Researcher: The target is a VOC family protein from an unclassified Haladaptatus.

Target sequence: MIERLAFVTVYVEDQDDALDFYTNTLGFVPREDTEVAPGVRWVTVTPWAQTEVAIALEKPHDEFHGPETAARMRAQIGNATPWAYVVHDCRGTIEQLAEGNVTIRQQPAERLFGLEAVIEDLYGNPLVLVEPDEDEAE

Starting nanobody sequence: QVQLVESGGGLVQPGGSLRLSCAASRSLLSFYLVGWYRQAPGKERESVASHIPDQSEIYADSVKGRFTISRDNAKNTVYLQMNSLKPEDTAVYYCTTFTRIRRSKSWGQGTQVTVSS

This is the structural model for those sequences.
């Protein structure tokens, strides 16, 4: 039976640009960066408070992934399924990110579970930011 | 953890050939890919050839056309055929396996390849 989620993938055009954005702009922590085949790097980040599930910043490569698969991966750049991330201070986080020229797709809005905002990464992939209510934070 | 044991290195003249072998302690089919790295003195480790199941082999530009990676799943062995060897190919060669969960890396001492007159 399925035991746990090991990693998830965000497809990227350039792993150095993506690594810089996710770590220096969004505050993720770099974990892995290793060449696994000639010209092919395995690059991962995690949220600063969580290590159980890595986010792989994966660049499509025709010879490594196969041409058909790589084309499908490229088509997903900028069109990823949004994932939800917990933030301590949604309004403060959005203000800081906006000052850093991060695209804010949705300003902080009240929901039954707390505050919700949506930002875009460097390719336009959405990230949902959630500040849970005090009751939900437990 | 998998054990990987490299062999087949040695001293060879420029233009010569060597065949490296890597014996694995378990089935190679359990890995996402297998490959060869090398590290010359004073240089960073580099990937030189990788074999991905059901895909083409991938080679570094510096060895393309001269090196061929292959595997024998029945013997759990990975090979690197090195032809037209150059002094720049002098390095310790390591075989490696990779899984996307970050659990398997190359092990062992490697095998020395020295290309000199």
């Amino acid at each position: 039976m399925i035991e746990r989620l090991a990693f998830v993938t965000v497809y990227v055009e350039d792993q150095d640009d993506a690594l810089d954005f996710y770590t220096n702009t969004l505050g993720f922590v770099p974990r892995e960066d290793t060449e696994v085949a000639p010209g092919v790097r395995w690059v991962t980040v995690t949220p600063w408070a969580q290590t159980e599930v890595a986010i792989a910043l994966e660049k499509p490569h025709d010879e490594f992934h196969g041409p058909e698969t790589a084309a499908r991966m490229r088509a997903q750049i900028g069109n990823a399924t949004p994932w939800a991330y917990v933030v301590h201070d949604c309004r403060g986080t959005i203000e800081q990110l906006a000052e850093g020229n991060v695209t804010i797709r949705q300003q902080p809005a009240e929901r039954l579970f707390g505050l919700e905002a949506v930002i875009e990464d460097l390719y336009g992939n959405p990230l949902v930011l959630v500040e849970p209510d005090e009751d939900e934070a437990e | 953890q998998v054990q990987l044991v490299e062999s087949g290195g040695g001293l060879v003249q420029p233009g010569g050939s060597l065949r490296l072998s890597c014996a694995a302690s378990r089935s190679l089919l359990s890995f996402y890919l297998v490959g060869w790295y090398r590290q010359a003195p004073g240089k960073e480790r580099e990937s030189v050839a990788s074999h991905i199941p059901d895909q083409s082999e991938i080679y570094a530009d510096s060895v393309k056309g001269r090196f061929t990676i292959s595997r024998d799943n029945a013997k759990n062995t990975v090979y690197l055929q090195m032809n037209s060897l150059k002094p720049e190919d002098t390095a310790v060669y390591y075989c490696t396996t990779f899984t996307r969960i970050r659990r398997s890396k190359s092990w062992g001492q490697g095998t020395q390849v020295t290309v000199s007159s």

Modeller: Every structure and every effect on binding discussed here is predicted by computation rather than measured.

Researcher: The first candidate is Tyr59Trp + Phe98Tyr + Ile101Leu + Arg102Lys, across the binder's CDR2 and CDR3 loops. How does it fare?

Modeller: The modelled interaction gets weaker, so the starting sequence remains the working design. There, binder Phe98 rests against target Val36 and Trp42, while binder Tyr59 and Ile101 only graze the target and Arg102 makes no lasting contact. The candidate cannot be placed reliably, so its contacts are unknown, and no single replacement can be blamed.

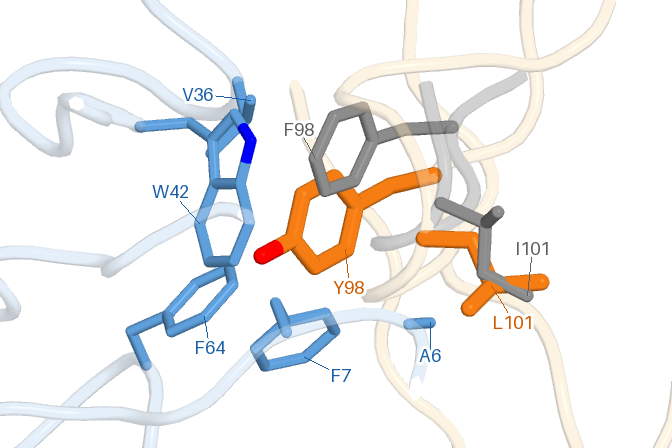
Phe98Tyr and Ile101Leu near target Phe7, Val36 and Trp42, with old side chains gray, new ones orange and target residues blue. Only one of the repeated predictions is pictured each time, with dashes for its possible hydrogen bonds; the description keeps to bonds found in a majority of the models.

Researcher: What about Ile101Ser alone, in CDR3?

Modeller: The modelled interaction is about the same, and isoleucine stays. It brushes target Ala6, whereas serine brushes target Phe7. A few contacts elsewhere disappear, including a hydrogen bond from binder Ser50 to the backbone of target Val36, without an evident cost.

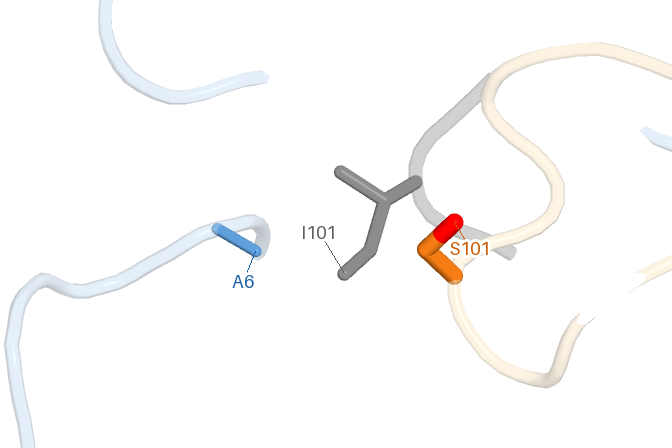
Ile101Ser beside target Ala6.

Researcher: And Leu33Trp + Ile58Arg, in CDR1 and CDR2?

Modeller: That makes the modelled interaction far weaker, and the pair is discarded. Binder Leu33 lies against target Val36 and Phe64, and binder Ile58 against target Pro38, Glu63 and Phe64. No dependable arrangement emerges for the candidate. Extra bulk or charge may disrupt this largely nonpolar patch, but the two effects cannot be separated.

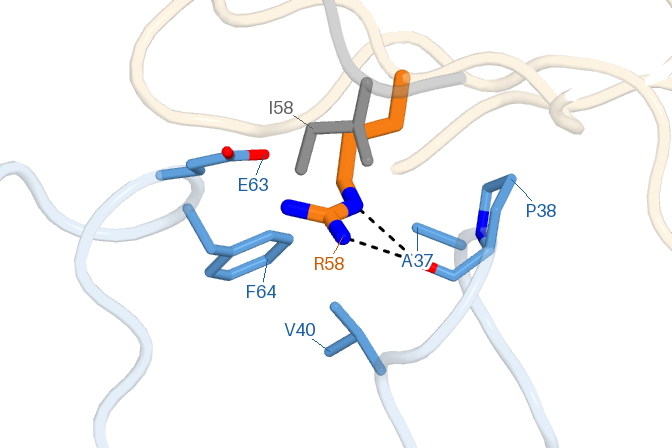
Ile58Arg among target Ala37, Pro38, Val40, Glu63 and Phe64.

Researcher: What does Tyr32Glu do in CDR1?

Modeller: The modelled interaction gets stronger, and Glu32 enters the working design. The tyrosine leans on target Phe64, while glutamate has no steady partner, and binder Ala60 also loses touch with target Pro38. These contacts do not explain the gain, though they suggest the tyrosine ring is dispensable.

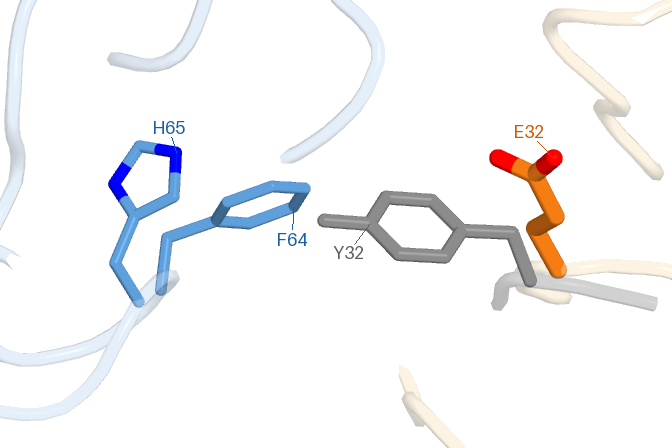
Tyr32Glu near target Phe64 and His65.

Researcher: How about Lys105Leu, in CDR3?

Modeller: It strengthens the modelled interaction and is kept. Lysine hydrogen-bonds to the backbone of target Glu35; leucine instead sits against target Thr34 on the same strand, where the threonine's methyl group may suit a nonpolar neighbour. Binder Ser56 and Arg103 also gain hydrogen bonds to the backbones of target Glu63 and Thr51, respectively, so the benefit may be partly indirect.

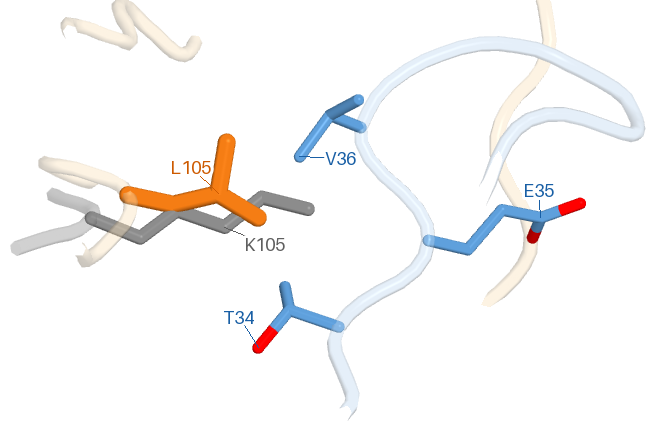
Lys105Leu alongside target Thr34, Glu35 and Val36.

Researcher: What happens with Phe98Trp, in the same loop?

Modeller: The modelled interaction hardly changes, so the replacement is not adopted. Either ring lies against target Val36 and Trp42, which suggests room for a larger aromatic group. Meanwhile, binder Ile101 loses contact with target Ala6, and binder Arg103 with target Thr51 and Ala54.

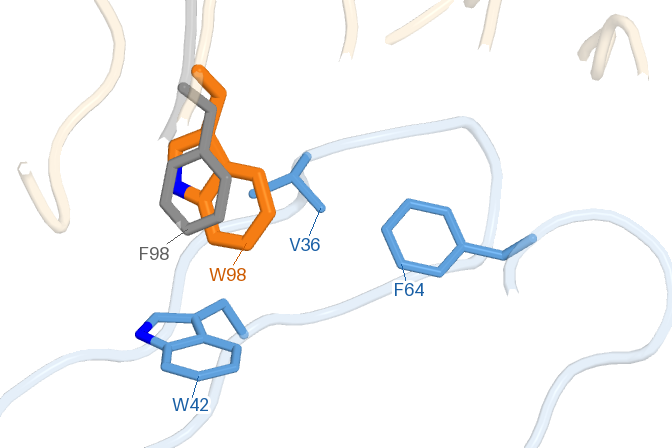
Phe98Trp with target Val36, Trp42 and Phe64.

Researcher: Suppose it comes with CDR2 changes, as Ile52Val + Pro53Arg + Asp54Asn + Phe98Trp?

Modeller: Together they give a stronger modelled interaction, and all four join the working design. Binder Val52 meets target Phe64 as isoleucine does, binder Trp98 keeps target Val36 and Trp42, and positions 53 and 54 have no stable contact before or after. Binder Arg103 gains target Trp42, while some hydrogen bonds elsewhere vanish. Since Phe98Trp alone is neutral, the gain presumably involves the CDR2 replacements, but the contacts do not show how.

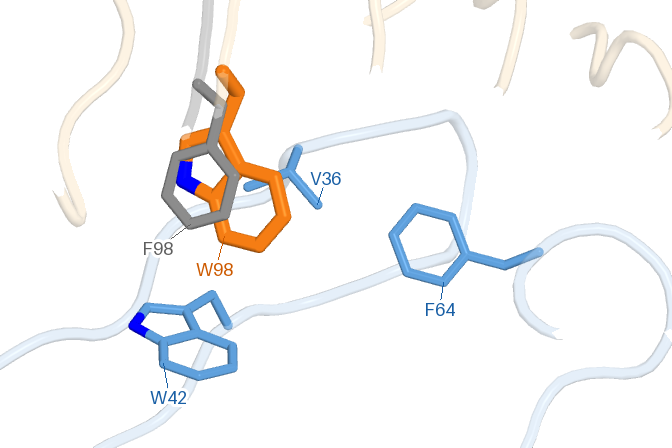
Phe98Trp, one of this candidate's replacements, near target Val36, Trp42 and Phe64.

Researcher: What comes of Leu29Ser + Arg103Gly, in CDR1 and CDR3?

Modeller: The modelled interaction grows stronger, and both are carried forward. Neither residue at binder position 29 holds a target contact. Binder Arg103 lies against target Glu32 and Trp42 and forms a salt bridge with that glutamate, whereas glycine only skims them. Binder Ile101, however, now settles against target Phe7. Glycine's flexibility may let CDR3 sit better, although neither replacement is tested alone.

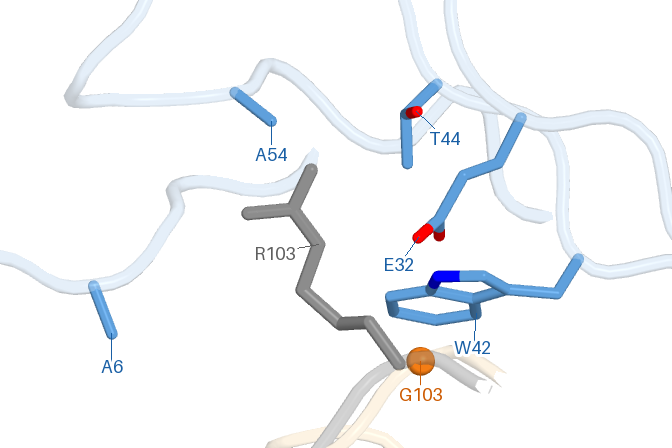
Arg103Gly with target Glu32, Trp42 and their neighbours.

Researcher: What is the effect of Trp98Met, in CDR3?

Modeller: It weakens the modelled interaction, so tryptophan stays. The indole spans target Val36, Trp42 and Phe64, while methionine reaches only Val36. Binder Leu33 also loses target Val36 and Ala37, and binder Ser56 loses its hydrogen bond. With phenylalanine and tryptophan performing alike earlier, this site seems to favor a broad aromatic face over a flexible nonpolar chain.

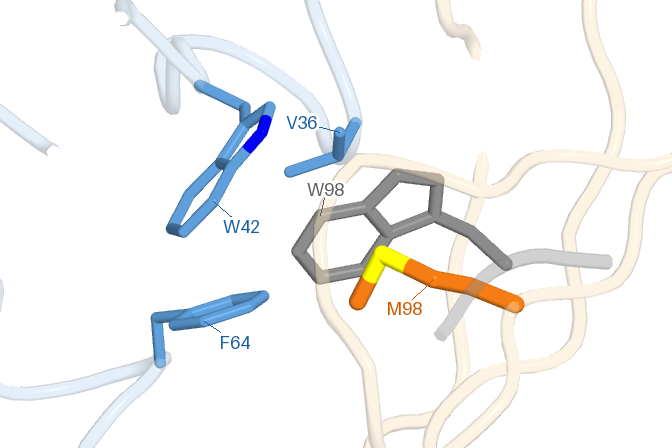
Trp98Met beside target Val36, Trp42 and Phe64.

Researcher: And Ser104Arg, further along that loop?

Modeller: The modelled interaction holds level, and the working design keeps serine. Serine has no regular partner, and arginine makes only glancing contact with target Glu32. Opposite charges are close, but no salt bridge appears.

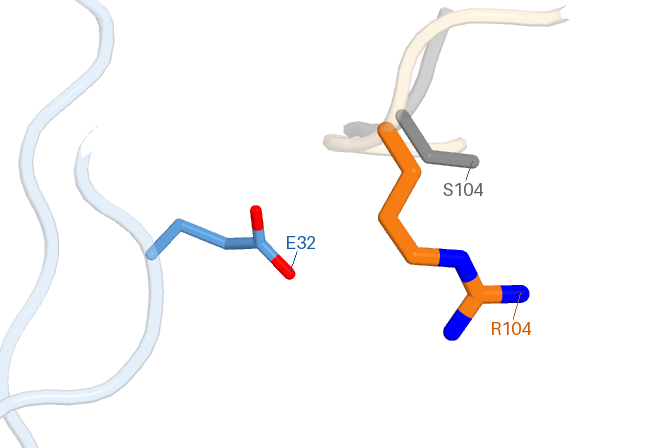
Ser104Arg near target Glu32.

Researcher: How does Leu33Gly + Ser50Lys + Ile58Leu + Arg100Tyr do, across all three CDRs?

Modeller: The modelled interaction becomes much weaker, and none is retained. In the working design, binder Leu33, Ser50 and Ile58 collectively cover target Val36, Ala37, Pro38, Glu63 and Phe64. Binder Arg100 lies against target Phe7 and Trp42 and forms a salt bridge with target Glu58. The candidate has no trustworthy placement. Glycine removes a packing side chain and tyrosine cannot supply the positive charge, so either could contribute, as could the other two replacements.

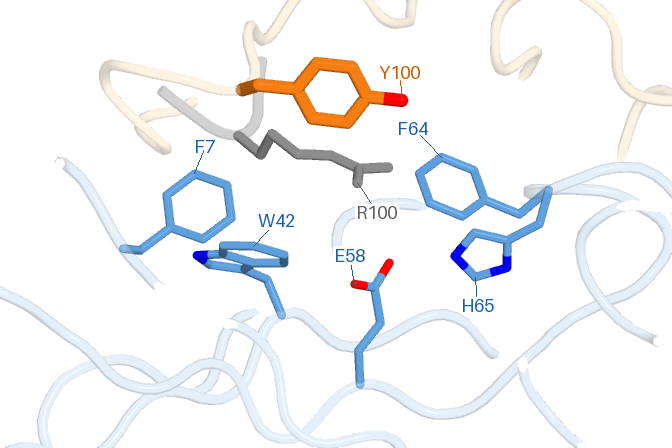
Arg100Tyr, laid onto the earlier design's pose, near target Phe7, Trp42 and Glu58.

Researcher: What about Val52Phe, in CDR2?

Modeller: There is little change in the modelled interaction, so valine remains. Valine touches target Phe64, and phenylalanine extends to target Ala37 and Glu63 as well. Binder Asn54 gains hydrogen bonds to the target backbone, but binder Leu33 loses target Ala37 and binder Ile58 loses target Phe64. The larger ring may simply take over surface that its neighbours already cover.

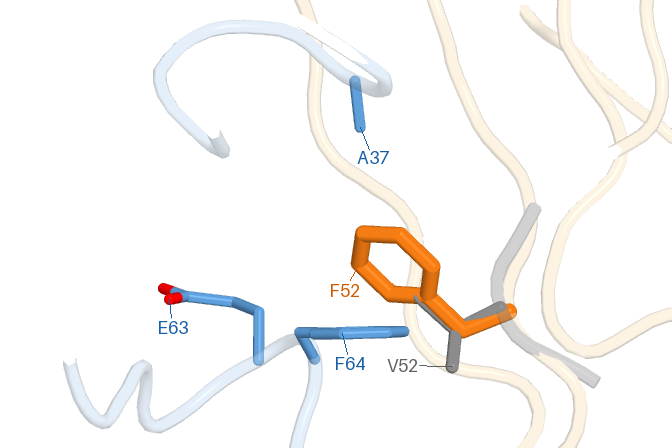
Val52Phe among target Ala37, Glu63 and Phe64.

Researcher: What does Thr99Asp do in CDR3?

Modeller: It leaves the modelled interaction essentially unchanged and is not kept. Neither side chain engages the target steadily, which probably explains why a new charge is tolerated between two interface residues.

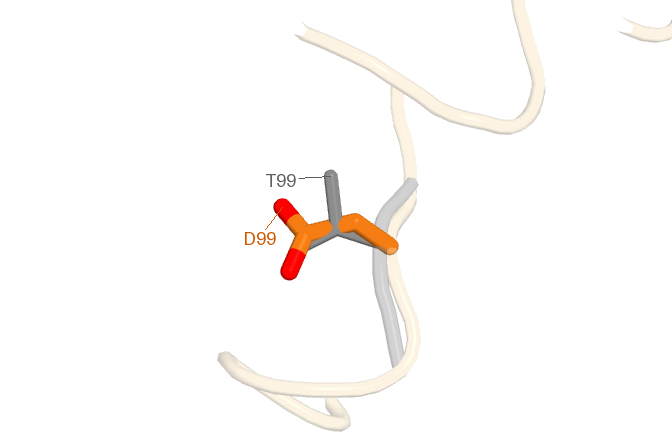
Thr99Asp, with no target residue close enough to be drawn.

Researcher: And Ile101Val, nearby?

Modeller: The modelled interaction is much as before, and isoleucine is retained. It rests on target Phe7, which the shorter valine scarcely reaches. Together with the earlier serine result, this suggests that the position contributes little.

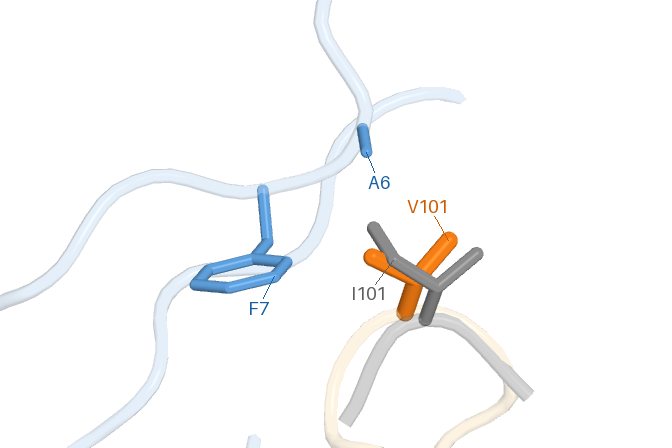
Ile101Val beside target Ala6 and Phe7.

Researcher: How does the combination Ile101Val + Ser104Arg fare?

Modeller: It makes no real difference to the modelled interaction, so the working design stands. Binder Val101 loosens the contact with target Phe7 and binder Arg104 grazes target Glu32, just as each does separately. There is no sign that they cooperate.

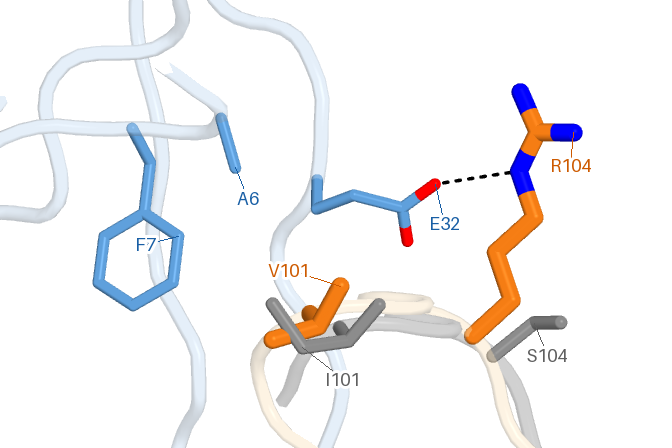
Ile101Val + Ser104Arg with target Ala6, Phe7 and Glu32.

Researcher: What happens with Arg100Gly, also in CDR3?

Modeller: The modelled interaction gets far weaker, and arginine stays. Glycine loses the salt bridge to target Glu58 and keeps only faint contact with target Phe7 and Trp42. A new backbone hydrogen bond between binder Gly103 and target Glu32 does not compensate. Arginine probably suits this site because its long chain and flat, charged tip can lie against aromatic rings while pairing with an acid.

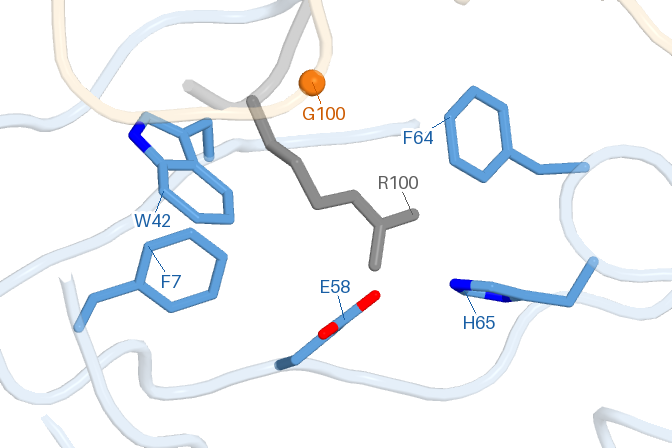
Arg100Gly near target Phe7, Trp42 and Glu58.

Researcher: What about Val52Asn, in CDR2?

Modeller: A weaker modelled interaction results, so valine is kept. Asparagine trades valine's packing against target Phe64 for a hydrogen bond to that residue's backbone, and binder Leu33 loses target Ala37. Isoleucine, valine and phenylalanine are all accommodated here, so nonpolar contact seems worth more than a hydrogen bond that requires an amide to shed water.

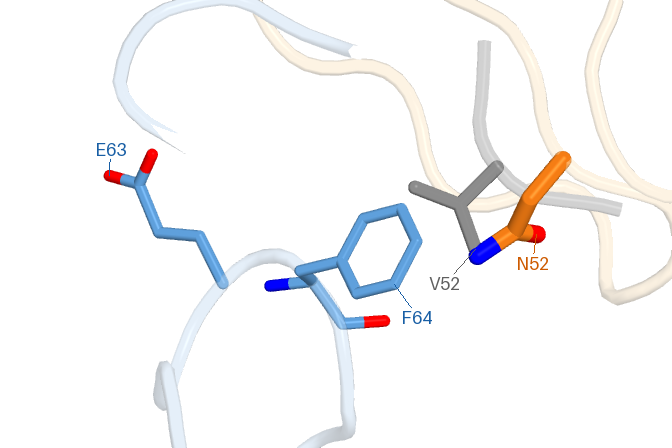
Val52Asn beside target Glu63 and Phe64.

Researcher: And Leu33Gly + Ser50Phe + Tyr59Glu + Trp98Phe, spanning the three CDRs?

Modeller: The modelled interaction is far weaker, and the candidate is set aside. Binder Gly33 gives up leucine's contacts with target Val36, Ala37 and Phe64, although binder Phe50 now reaches all of them, where serine meets only Ala37. Binder Phe98 keeps target Val36 and Trp42 but loses Phe64, and binder position 59 still just brushes target Pro38. Losing Leu33 is a plausible cause, but it is not isolated.

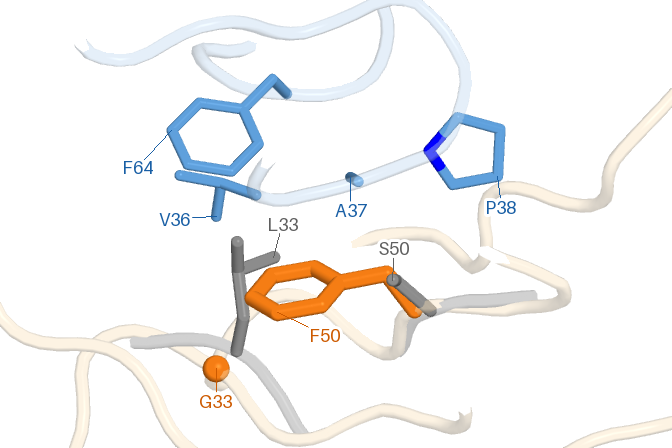
Ser50Phe and Leu33Gly with target Val36, Ala37, Pro38 and Phe64.

Researcher: Which design comes out best overall?

Modeller: It is the working design carrying Leu29Ser + Tyr32Glu + Ile52Val + Pro53Arg + Asp54Asn + Phe98Trp + Arg103Gly + Lys105Leu. Its modelled interaction is far stronger than the starting design's, and its interface is predicted with moderate confidence.

Final sequence: QVQLVESGGGLVQPGGSLRLSCAASRSLSSFELVGWYRQAPGKERESVASHVRNQSEIYADSVKGRFTISRDNAKNTVYLQMNSLKPEDTAVYYCTTWTRIRGSLSWGQGTQVTVSS

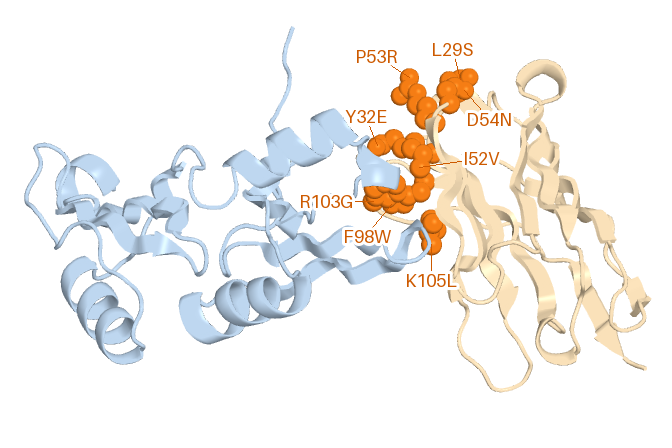
The whole final complex, with the target pale blue, the binder pale orange and side chains that differ from the start as orange spheres.

Researcher: What does this target want from a binder?

Modeller: The predictions favor nonpolar coverage of target Val36, Trp42 and Phe64, with a well-placed positive charge alongside. The clearest evidence supports arginine at binder position 100, against target Phe7, Trp42 and Glu58, and tryptophan or phenylalanine at binder position 98. They also favor a nonpolar side chain at binder position 52 against target Phe64, leucine at 105 beside target Thr34, and, for unclear reasons, glutamate over tyrosine at binder position 32. Binder Tyr37 and Ser56 hydrogen-bond to the target backbone, though their importance is untested.

The predictions argue against removing the side chain of binder Arg100, putting methionine at 98 or putting asparagine at 52. Binder Leu33 and Ile58 look worth preserving, since every candidate that alters them has a far weaker modelled interaction, although neither is changed alone. Binder positions 99, 101 and 104 tolerate the replacements tried, with no predicted gain.